# Side-chain edits in a minibinder against a bacterial cupin

The target was a bacterial Cupin 2 conserved barrel domain-containing protein.

Target sequence: MVDEAADPKGNPIGTELVYEDDSVRVWRIELAPGETAGWHTHYLDYTTVVVEGDLVERPNADGTVDRIEVTPGAIMRWNQGTLRHALRNIGSKTFRNVIVEVKGRRTGAREAPAGA

Starting minibinder sequence: GKKTIIDFPAFSKDAAELQAYVAAIRAAFLYFDPDDKFTMESSLEKTSDGPVVKARATVNGKRYRVTATLKDGKARVEIEELSR

This is the structural model for those sequences.
């Protein structure tokens, strides 16, 4: 069970929810240059693909800031370790990203996934 | 090398390019161990038969070709192990 008092009014992880079923939830992010996706928390393992963009900045809850040069087509996994962060498009291109959250693995997959 | 086919029903009549990316990601999640670190770079090709996402993945030093297409209400992903 997540601690519901920790972020009861947090932002969605994307700007648009595109699809959801029992196994996955799919979001889209679109940020014009200079726009920010507000602070949000990831509770599920997720994979992203950059559709368009060049440079983003990701402030983290621990005070660190990642500067990430993004490449269209890059696919990245984000396993375990829920992070609370924001995302700012500090580049000159529109940032478009697709986020695929995977249901059912976060609570059981970290230490020893059952079977194959 | 060895080829594996994984199919998903389409979830929209629109956004075919998005769906091809999503299919590639879902197939990679099913096929590769979620605890393995992998790198995967893709590109999108628009063809007369629809979008094609072509990706190369490296997982634990092994190389794979991942191809996702959306056609006839179905997203089909082929994962091929590449020889050295």
């Amino acid at each position: 069970m997540v601690d519901e008092a920790a972020d009861p009014k947090g932002n969605p992880i994307g700007t648009e929810l595109v699809y959801e079923d029992d196994s996955v939830r799919v979001w889209r992010i679109e940020l014009a240059p200079g726009e920010t996706a507000g602070w949000h928390t990831h509770y599920l393992d997720y994979t992203t693909v950059v559709v368009e963009g060049d440079l983003v900045e990701r402030p983290n809850a621990d005070g660190t800031v990642d500067r990430i040069e993004v490449t269209p087509g890059a696919i990245m996994r984000w396993n375990q370790g829920t992070l609370r962060h924001a995302l700012r498009n500090i580049g000159s291109k529109t940032f478009r990203n697709v986020i695929v959250e995977v249901k059912g693995r976060r609570t059981g997959a970290r230490e020893a996934p059952a079977g194959a | 090398g060895k080829k594996t086919i994984i199919d998903f029903p389409a979830f929209s009549k629109d956004a075919a390019e998005l769906q091809a990316y999503v299919a590639a990601i879902r197939a990679a999640f099913l096929y590769f161990d979620p605890d393995d670190k992998f790198t995967m770079e893709s590109s999108l090709e628009k063809t007369s038969d629809g979008p094609v996402v072509k990706a190369r993945a490296t997982v634990n030093g092994k190389r794979y070709r991942v191809t996702a297409t959306l056609k006839d209400g179905k997203a089909r992903v082929e994962i091929e192990e590449l020889s050295r």

All structures and changes in binding were computed predictions, not measurements.

## 1. L18→M + F32→H

Binder L18, on helix 1, rested against target V18 and V98, while loop residue F32 only grazed target R77. The pair of edits was predicted to be deleterious, and the starting design remained the running best.

M18 kept target V98 but lost V18, and H32 formed hydrogen bonds with target R77 and R106. The binder shifted, losing hydrogen bonds elsewhere to target S23, I75 and R77. These losses may have outweighed the new polar contacts.

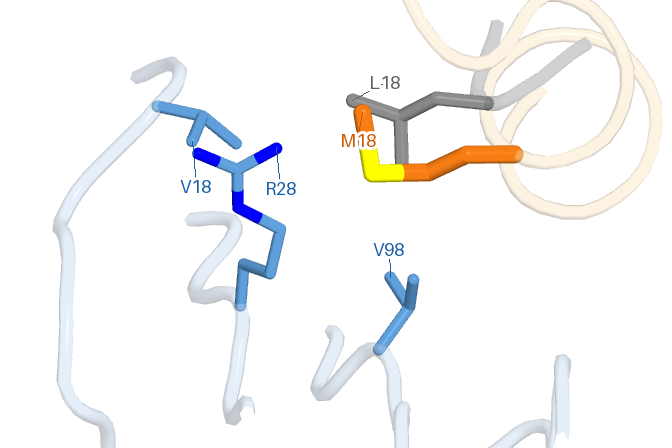
Binder L18→M near target V18, R28 and V98, with the old side chain gray, the new one orange and target residues blue. These views use one predicted model apiece and draw its polar contacts as dashes; the discussion ignores those that don't recur across predictions.

## 2. I25→V + F38→W

Binder I25, on helix 1, lay against target T47, V49 and V100, and loop residue F38 lay against target R77. Together the edits were predicted to stabilize the complex, and both were carried forward.

The smaller V25 gave up target V49, while W38 reached target T47 as well as R77. Binder F29 gained contact with target Y46 and R77, although binder D33 lost its backbone hydrogen bond to R77. A smaller aliphatic group and a larger ring may have fitted better around target T47, but neither edit was tested alone.

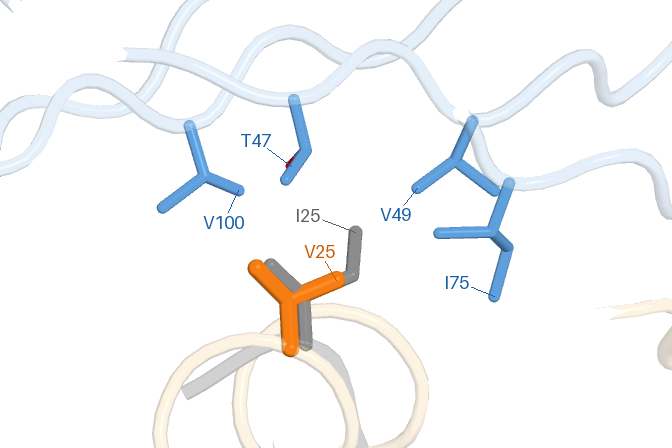
Binder I25→V near target T47, V49, I75 and V100.

## 3. F11→M + L18→V

Binder loop residue F11 contacted target Y19, and L18 spanned target V18 and V98. This combination was predicted to destabilize the complex and was dropped.

M11 still met target Y19, but the binder's new valine reached only target V98. As in trial 1, replacing the leucine cost the contact with target V18, suggesting that its shape suited this hydrophobic patch. Loss of the F11 ring may also have contributed.

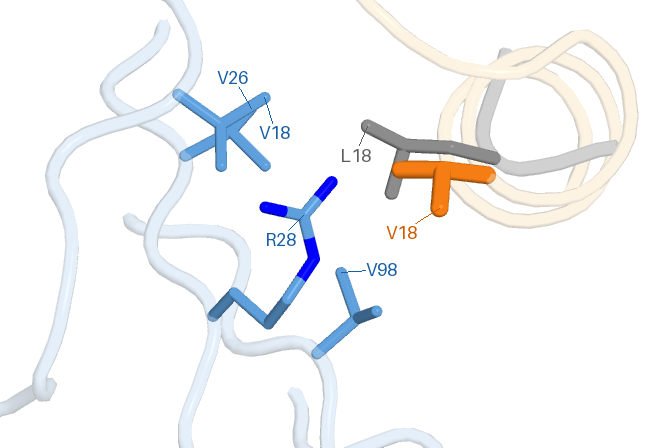
Binder L18→V near target V18, V26, R28 and V98.

## 4. F11→L + R26→Y

Binder R26, on helix 1, formed a salt bridge with target D21, hydrogen-bonded to S23 and lay against V24; binder F11 met target Y19. Replacing both was predicted to be strongly deleterious, leaving the running best unchanged.

Y26 hydrogen-bonded to target Y19 and D21, but a neutral side chain could not preserve the salt bridge. L11 left target Y19 and only brushed V18. The lost charge pairing, the lost aromatic contact or both probably accounted for the result.

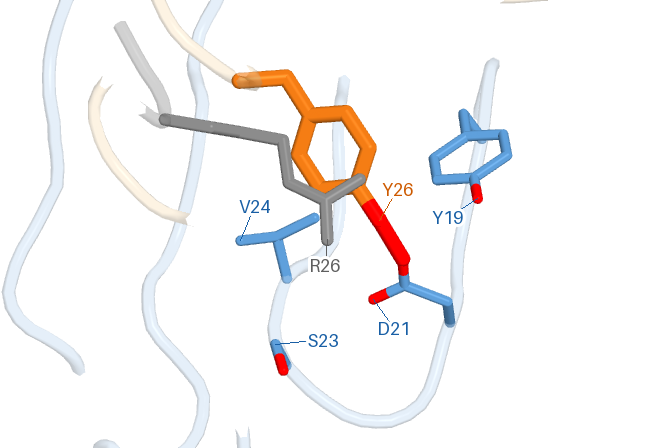
Binder R26→Y near target Y19, D21, S23 and V24.

## 5. V25→Q + M40→Q

Binder V25 sat against target T47 and V100. On binder strand 2, M40 both packed against target I75 and paired with its backbone. The edits were predicted to destabilize the complex greatly, and neither was kept.

Q25 hydrogen-bonded to target T47, but the binder moved, and Q40 lost the backbone pairing and nearly all contact with target I75. Polar amides were probably a poor match for this largely hydrophobic surface, since burying them means stripping away water.

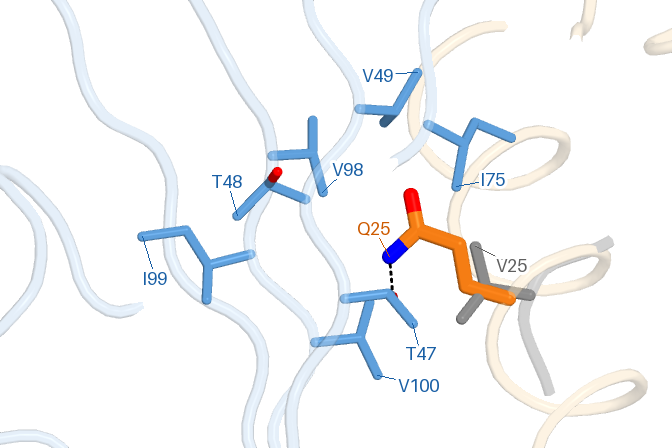
Binder V25→Q near target T47, V49, I75 and V100.

## 6. V25→E

Binder V25, which touched target T47 and V100, was next edited alone. Glutamate was predicted to be strongly deleterious, so valine stayed.

The variant could not be placed reliably on the target, leaving its contacts unknown. A likely cause was the cost of burying a charge beside nonpolar residues, consistent with the glutamine-containing variant in trial 5.

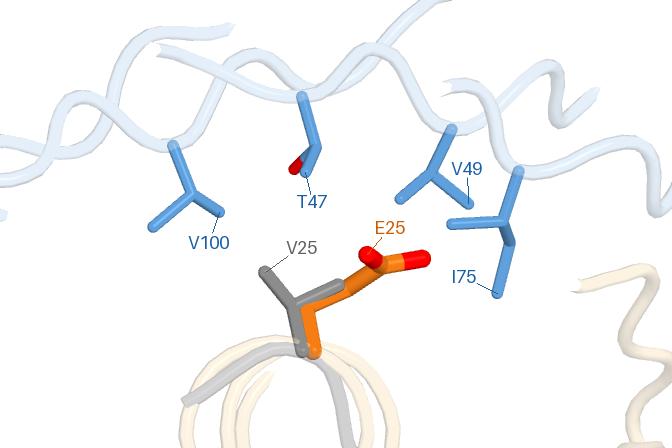
Binder V25→E, laid onto the earlier design's pose, near target T47, V49, I75 and V100.

## 7. F11→Y

This edit added a hydroxyl to the binder ring that lay against target Y19. It was predicted to be deleterious and was not retained.

Y11 kept that contact, and binder D35 gained a salt bridge with target R106. The contacts therefore did not explain the preference for phenylalanine.

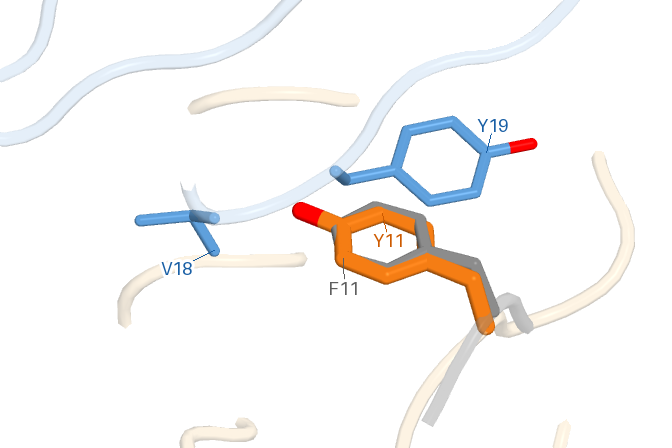
Binder F11→Y near target V18 and Y19.

## 8. V22→F + P34→Y

Binder V22, on helix 1, nestled against target V26 and V100, and the backbone of loop residue P34 hydrogen-bonded to target R77. The two aromatic replacements were predicted to destabilize the complex severely and were discarded.

No reliable bound arrangement emerged. Phenylalanine may have been too bulky beneath the helix, or removing proline may have loosened the loop; the trial could not separate these possibilities.

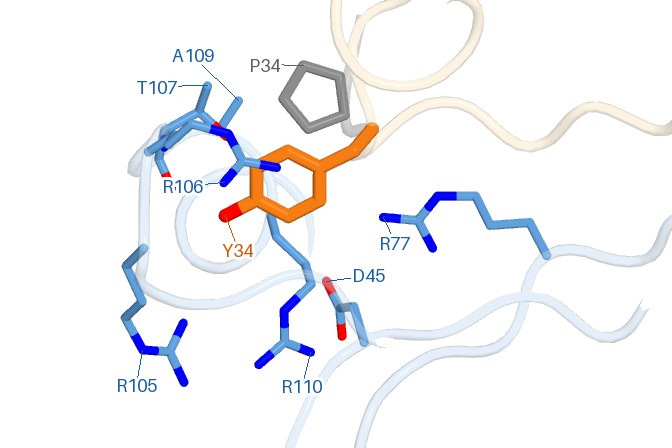
Binder P34→Y, laid onto the earlier design's pose, near target D45, R77, R105 and R106.

## 9. K37→Q

Binder loop residue K37 had no persistent contact with the target. Glutamine was predicted to be beneficial and joined V25 and W38 in the running best.

Q37 touched target A114, and binder F29 gained contact with target D45. Beyond this added packing, removing a positive charge may have eased repulsion from nearby target R77 and R110.

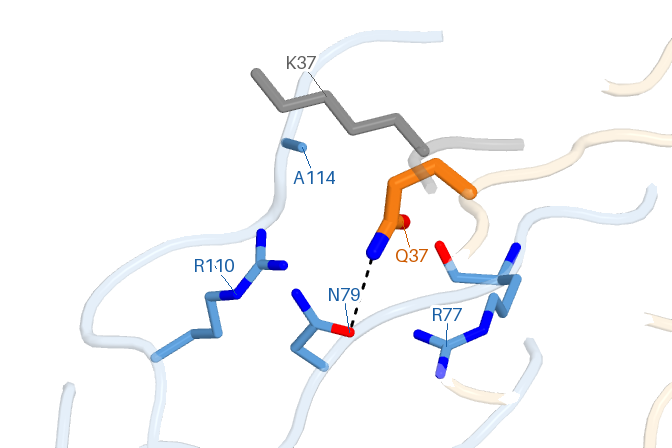
Binder K37→Q near target R77, N79, R110 and A114.

## 10. F11→I + R26→E

Binder F11 lay against target Y19, while binder R26 engaged target D21, S23 and V24. The running best stood, as these edits were predicted to be strongly deleterious.

I11 still touched target Y19, but E26 retained only target V24. The binder shifted, and its D36 lost a backbone hydrogen bond to target R77. Placing a carboxylate near target D21 probably turned attraction into repulsion, although I11 may have shared responsibility.

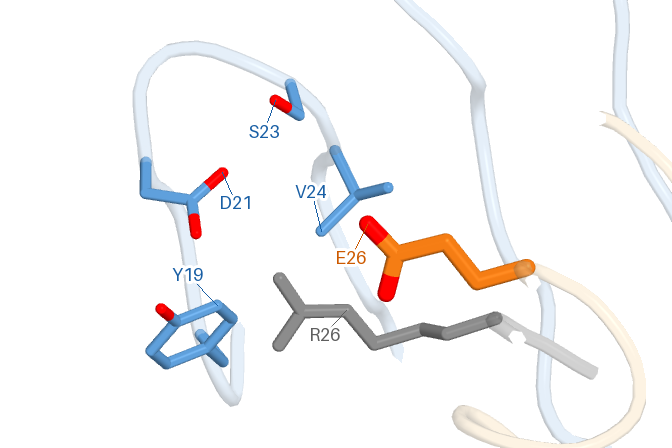
Binder R26→E near target Y19, D21, S23 and V24.

## 11. Y21→S + Q37→A

Binder Y21, on helix 1, contacted target V49, and binder Q37 contacted target A114. Shortening both side chains was predicted to destabilize the complex greatly, and neither edit was carried forward.

S21 still met target V49, whereas A37 only skimmed target N79. The binder settled differently, with W38 losing target T47 and its backbone pairing with R77. The larger side chains may have helped hold the binder in position.

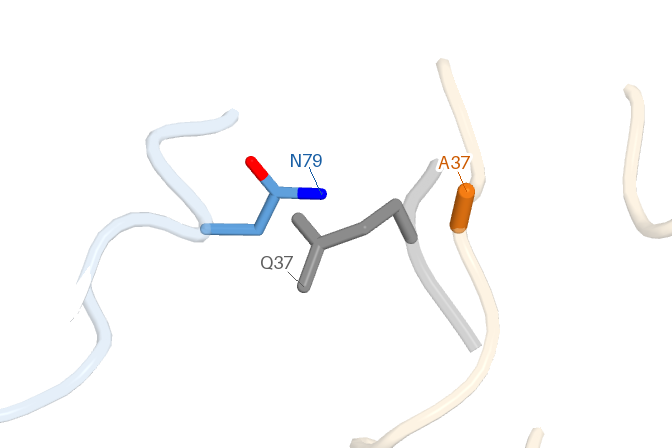
Binder Q37→A near target N79, with the old binder laid onto the new pose.

## 12. F29→Y

Binder F29, on helix 1, lay among target D45, Y46, T47, R77 and V102. Tyrosine was predicted to be neutral, and the running best kept phenylalanine.

Y29 hydrogen-bonded to target T47 and the Y46 backbone and also engaged R105, but no longer packed against D45 or Y46. The polar gains may have roughly offset the lost packing and the cost of desolvating the hydroxyl.

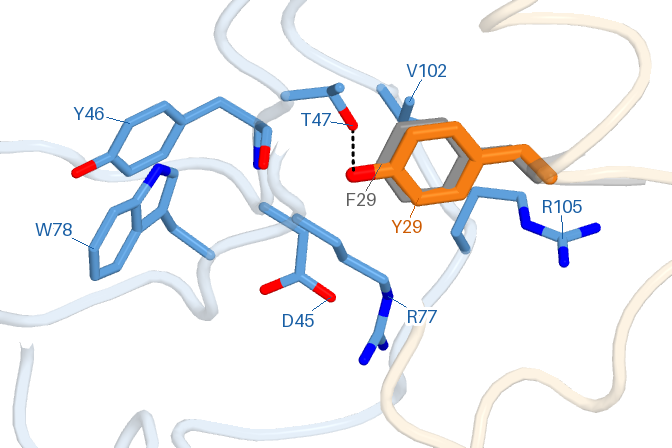
Binder F29→Y near target D45, Y46, T47, R77, V102 and R105.

## 13. F11→T + R26→K

These edits replaced the binder ring on target Y19 and the binder arginine that met target D21, S23 and V24. They were predicted to be strongly deleterious and were dropped.

K26 preserved the salt bridge and the contact with target V24, but not the hydrogen bond to S23. T11 scarcely reached target Y19, and binder V22 lost target V100. Keeping the charge was thus insufficient in this pair, possibly because hydrophobic packing had eroded.

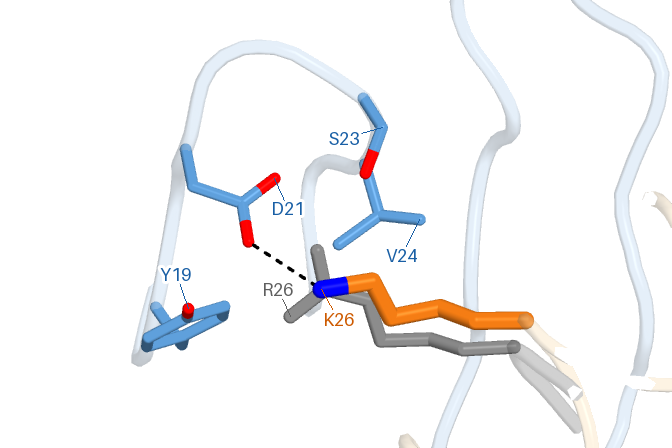
Binder R26→K near target Y19, D21, S23 and V24.

## 14. A15→Y + F29→E

Binder loop residue A15 made only glancing contact with target R28, whereas binder F29 touched target D45, Y46, T47, R77 and V102. The combination was predicted to stabilize the complex and became the running best.

Y15 hydrogen-bonded to target E16 and lay against V18 and R28. E29 traded the ring's packing for a hydrogen bond to target T47 and a salt bridge with R77. Binder F11, Y21 and V25 gained packing, while R26 lost target S23, and W38 lost target T47 and its backbone pairing with R77. Wider coverage, charge complementarity or both may have outweighed these losses.

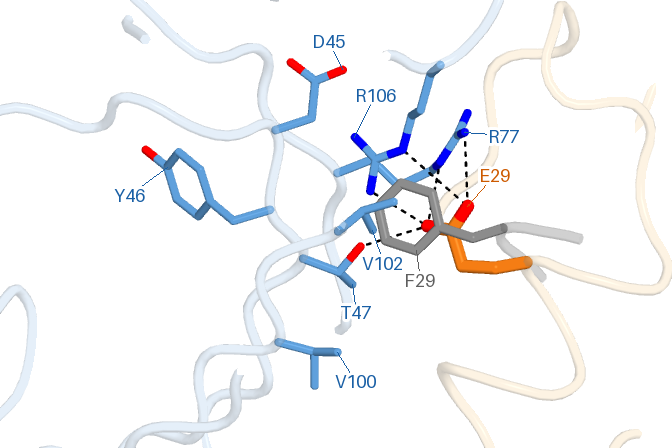
Binder F29→E near target D45, Y46, T47, R77 and V102.

## 15. R26→M + W38→E

Binder R26 still paired with target D21 and touched V24, and binder W38 rested on target R77. The edits were predicted to destabilize the complex severely, so both residues were retained.

M26 touched only target V24, and E38 found no lasting partner despite the positive charge of target R77. The binder shifted, pulling Y15 and L18 off target V18. Removing the salt bridge and the ring together probably released anchors at separate parts of the interface.

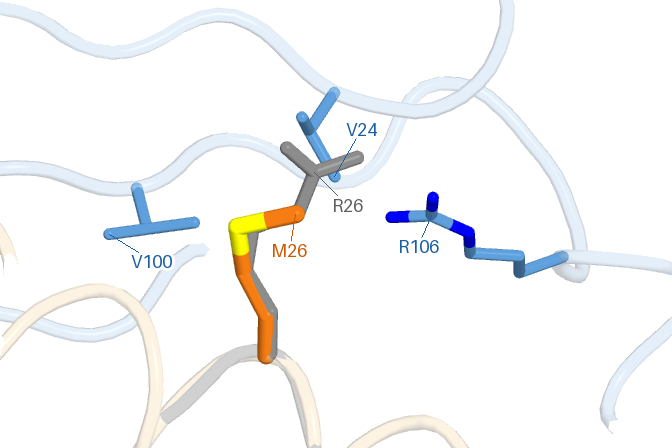
Binder R26→M near target V24, V100 and R106, with the old binder laid onto the new pose.

## 16. S42→W

Binder S42, on strand 2, hydrogen-bonded to the backbone of target G73 through both its backbone and its side chain. Tryptophan was predicted to be strongly deleterious and was not adopted.

W42 added packing against target V49 and I75 and kept a side-chain hydrogen bond to G73. However, the backbone pairing disappeared, and binder Y21 lost target V51. The bulky indole probably disturbed the close approach needed for strand pairing.

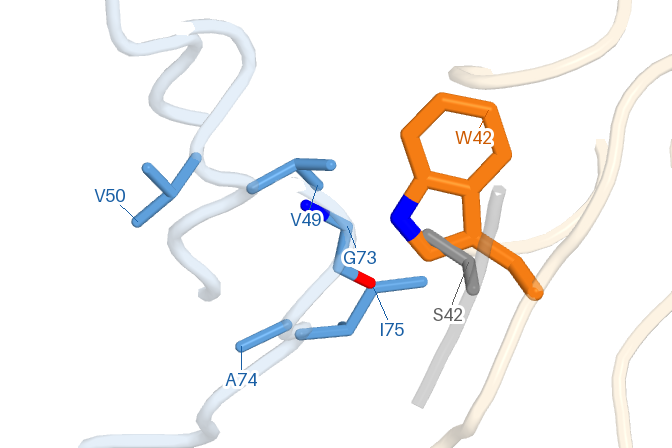
Binder S42→W near target V49, G73, A74 and I75.

## Final design and target preferences

The best design came from trial 14 and carried A15→Y + I25→V + F29→E + K37→Q + F38→W. Together these edits were predicted to stabilize the complex greatly relative to the start, and the interface was modelled with confidence.

Final sequence: GKKTIIDFPAFSKDYAELQAYVAAVRAAELYFDPDDQWTMESSLEKTSDGPVVKARATVNGKRYRVTATLKDGKARVEIEELSR

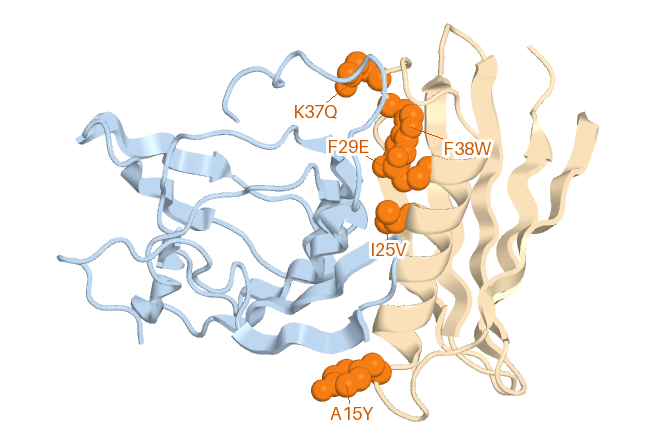
The whole final complex, with the target pale blue, the binder pale orange and side chains that differ from the start as orange spheres.

The predictions favored a helix presenting a nonpolar face to the target's valine-rich strands. Binder L18 covered target V18 and V98, Y21 covered target V49 and V51, and the compact binder valines V22 and V25 met target V100. Aromatic loop residues extended this surface, with binder F11 on target Y19, Y15 on target V18 and R28, and W38 on target R77.

Around this core, the favored design matched charges, pairing binder R26 with target D21 and binder E29 with target R77, and carried neutral glutamine rather than lysine at position 37. Binder M40 and S42 paired with the target backbone at I75 and G73.

Single edits argued against a negative charge at binder position 25, tryptophan at 42 and tyrosine at 11. With less certain attribution, paired edits argued against replacing binder L18, R26 or M40, shrinking F11 or Y21, placing aromatic rings at 22 and 34, or exchanging W38 for glutamate. Added contacts alone did not ensure better predicted binding.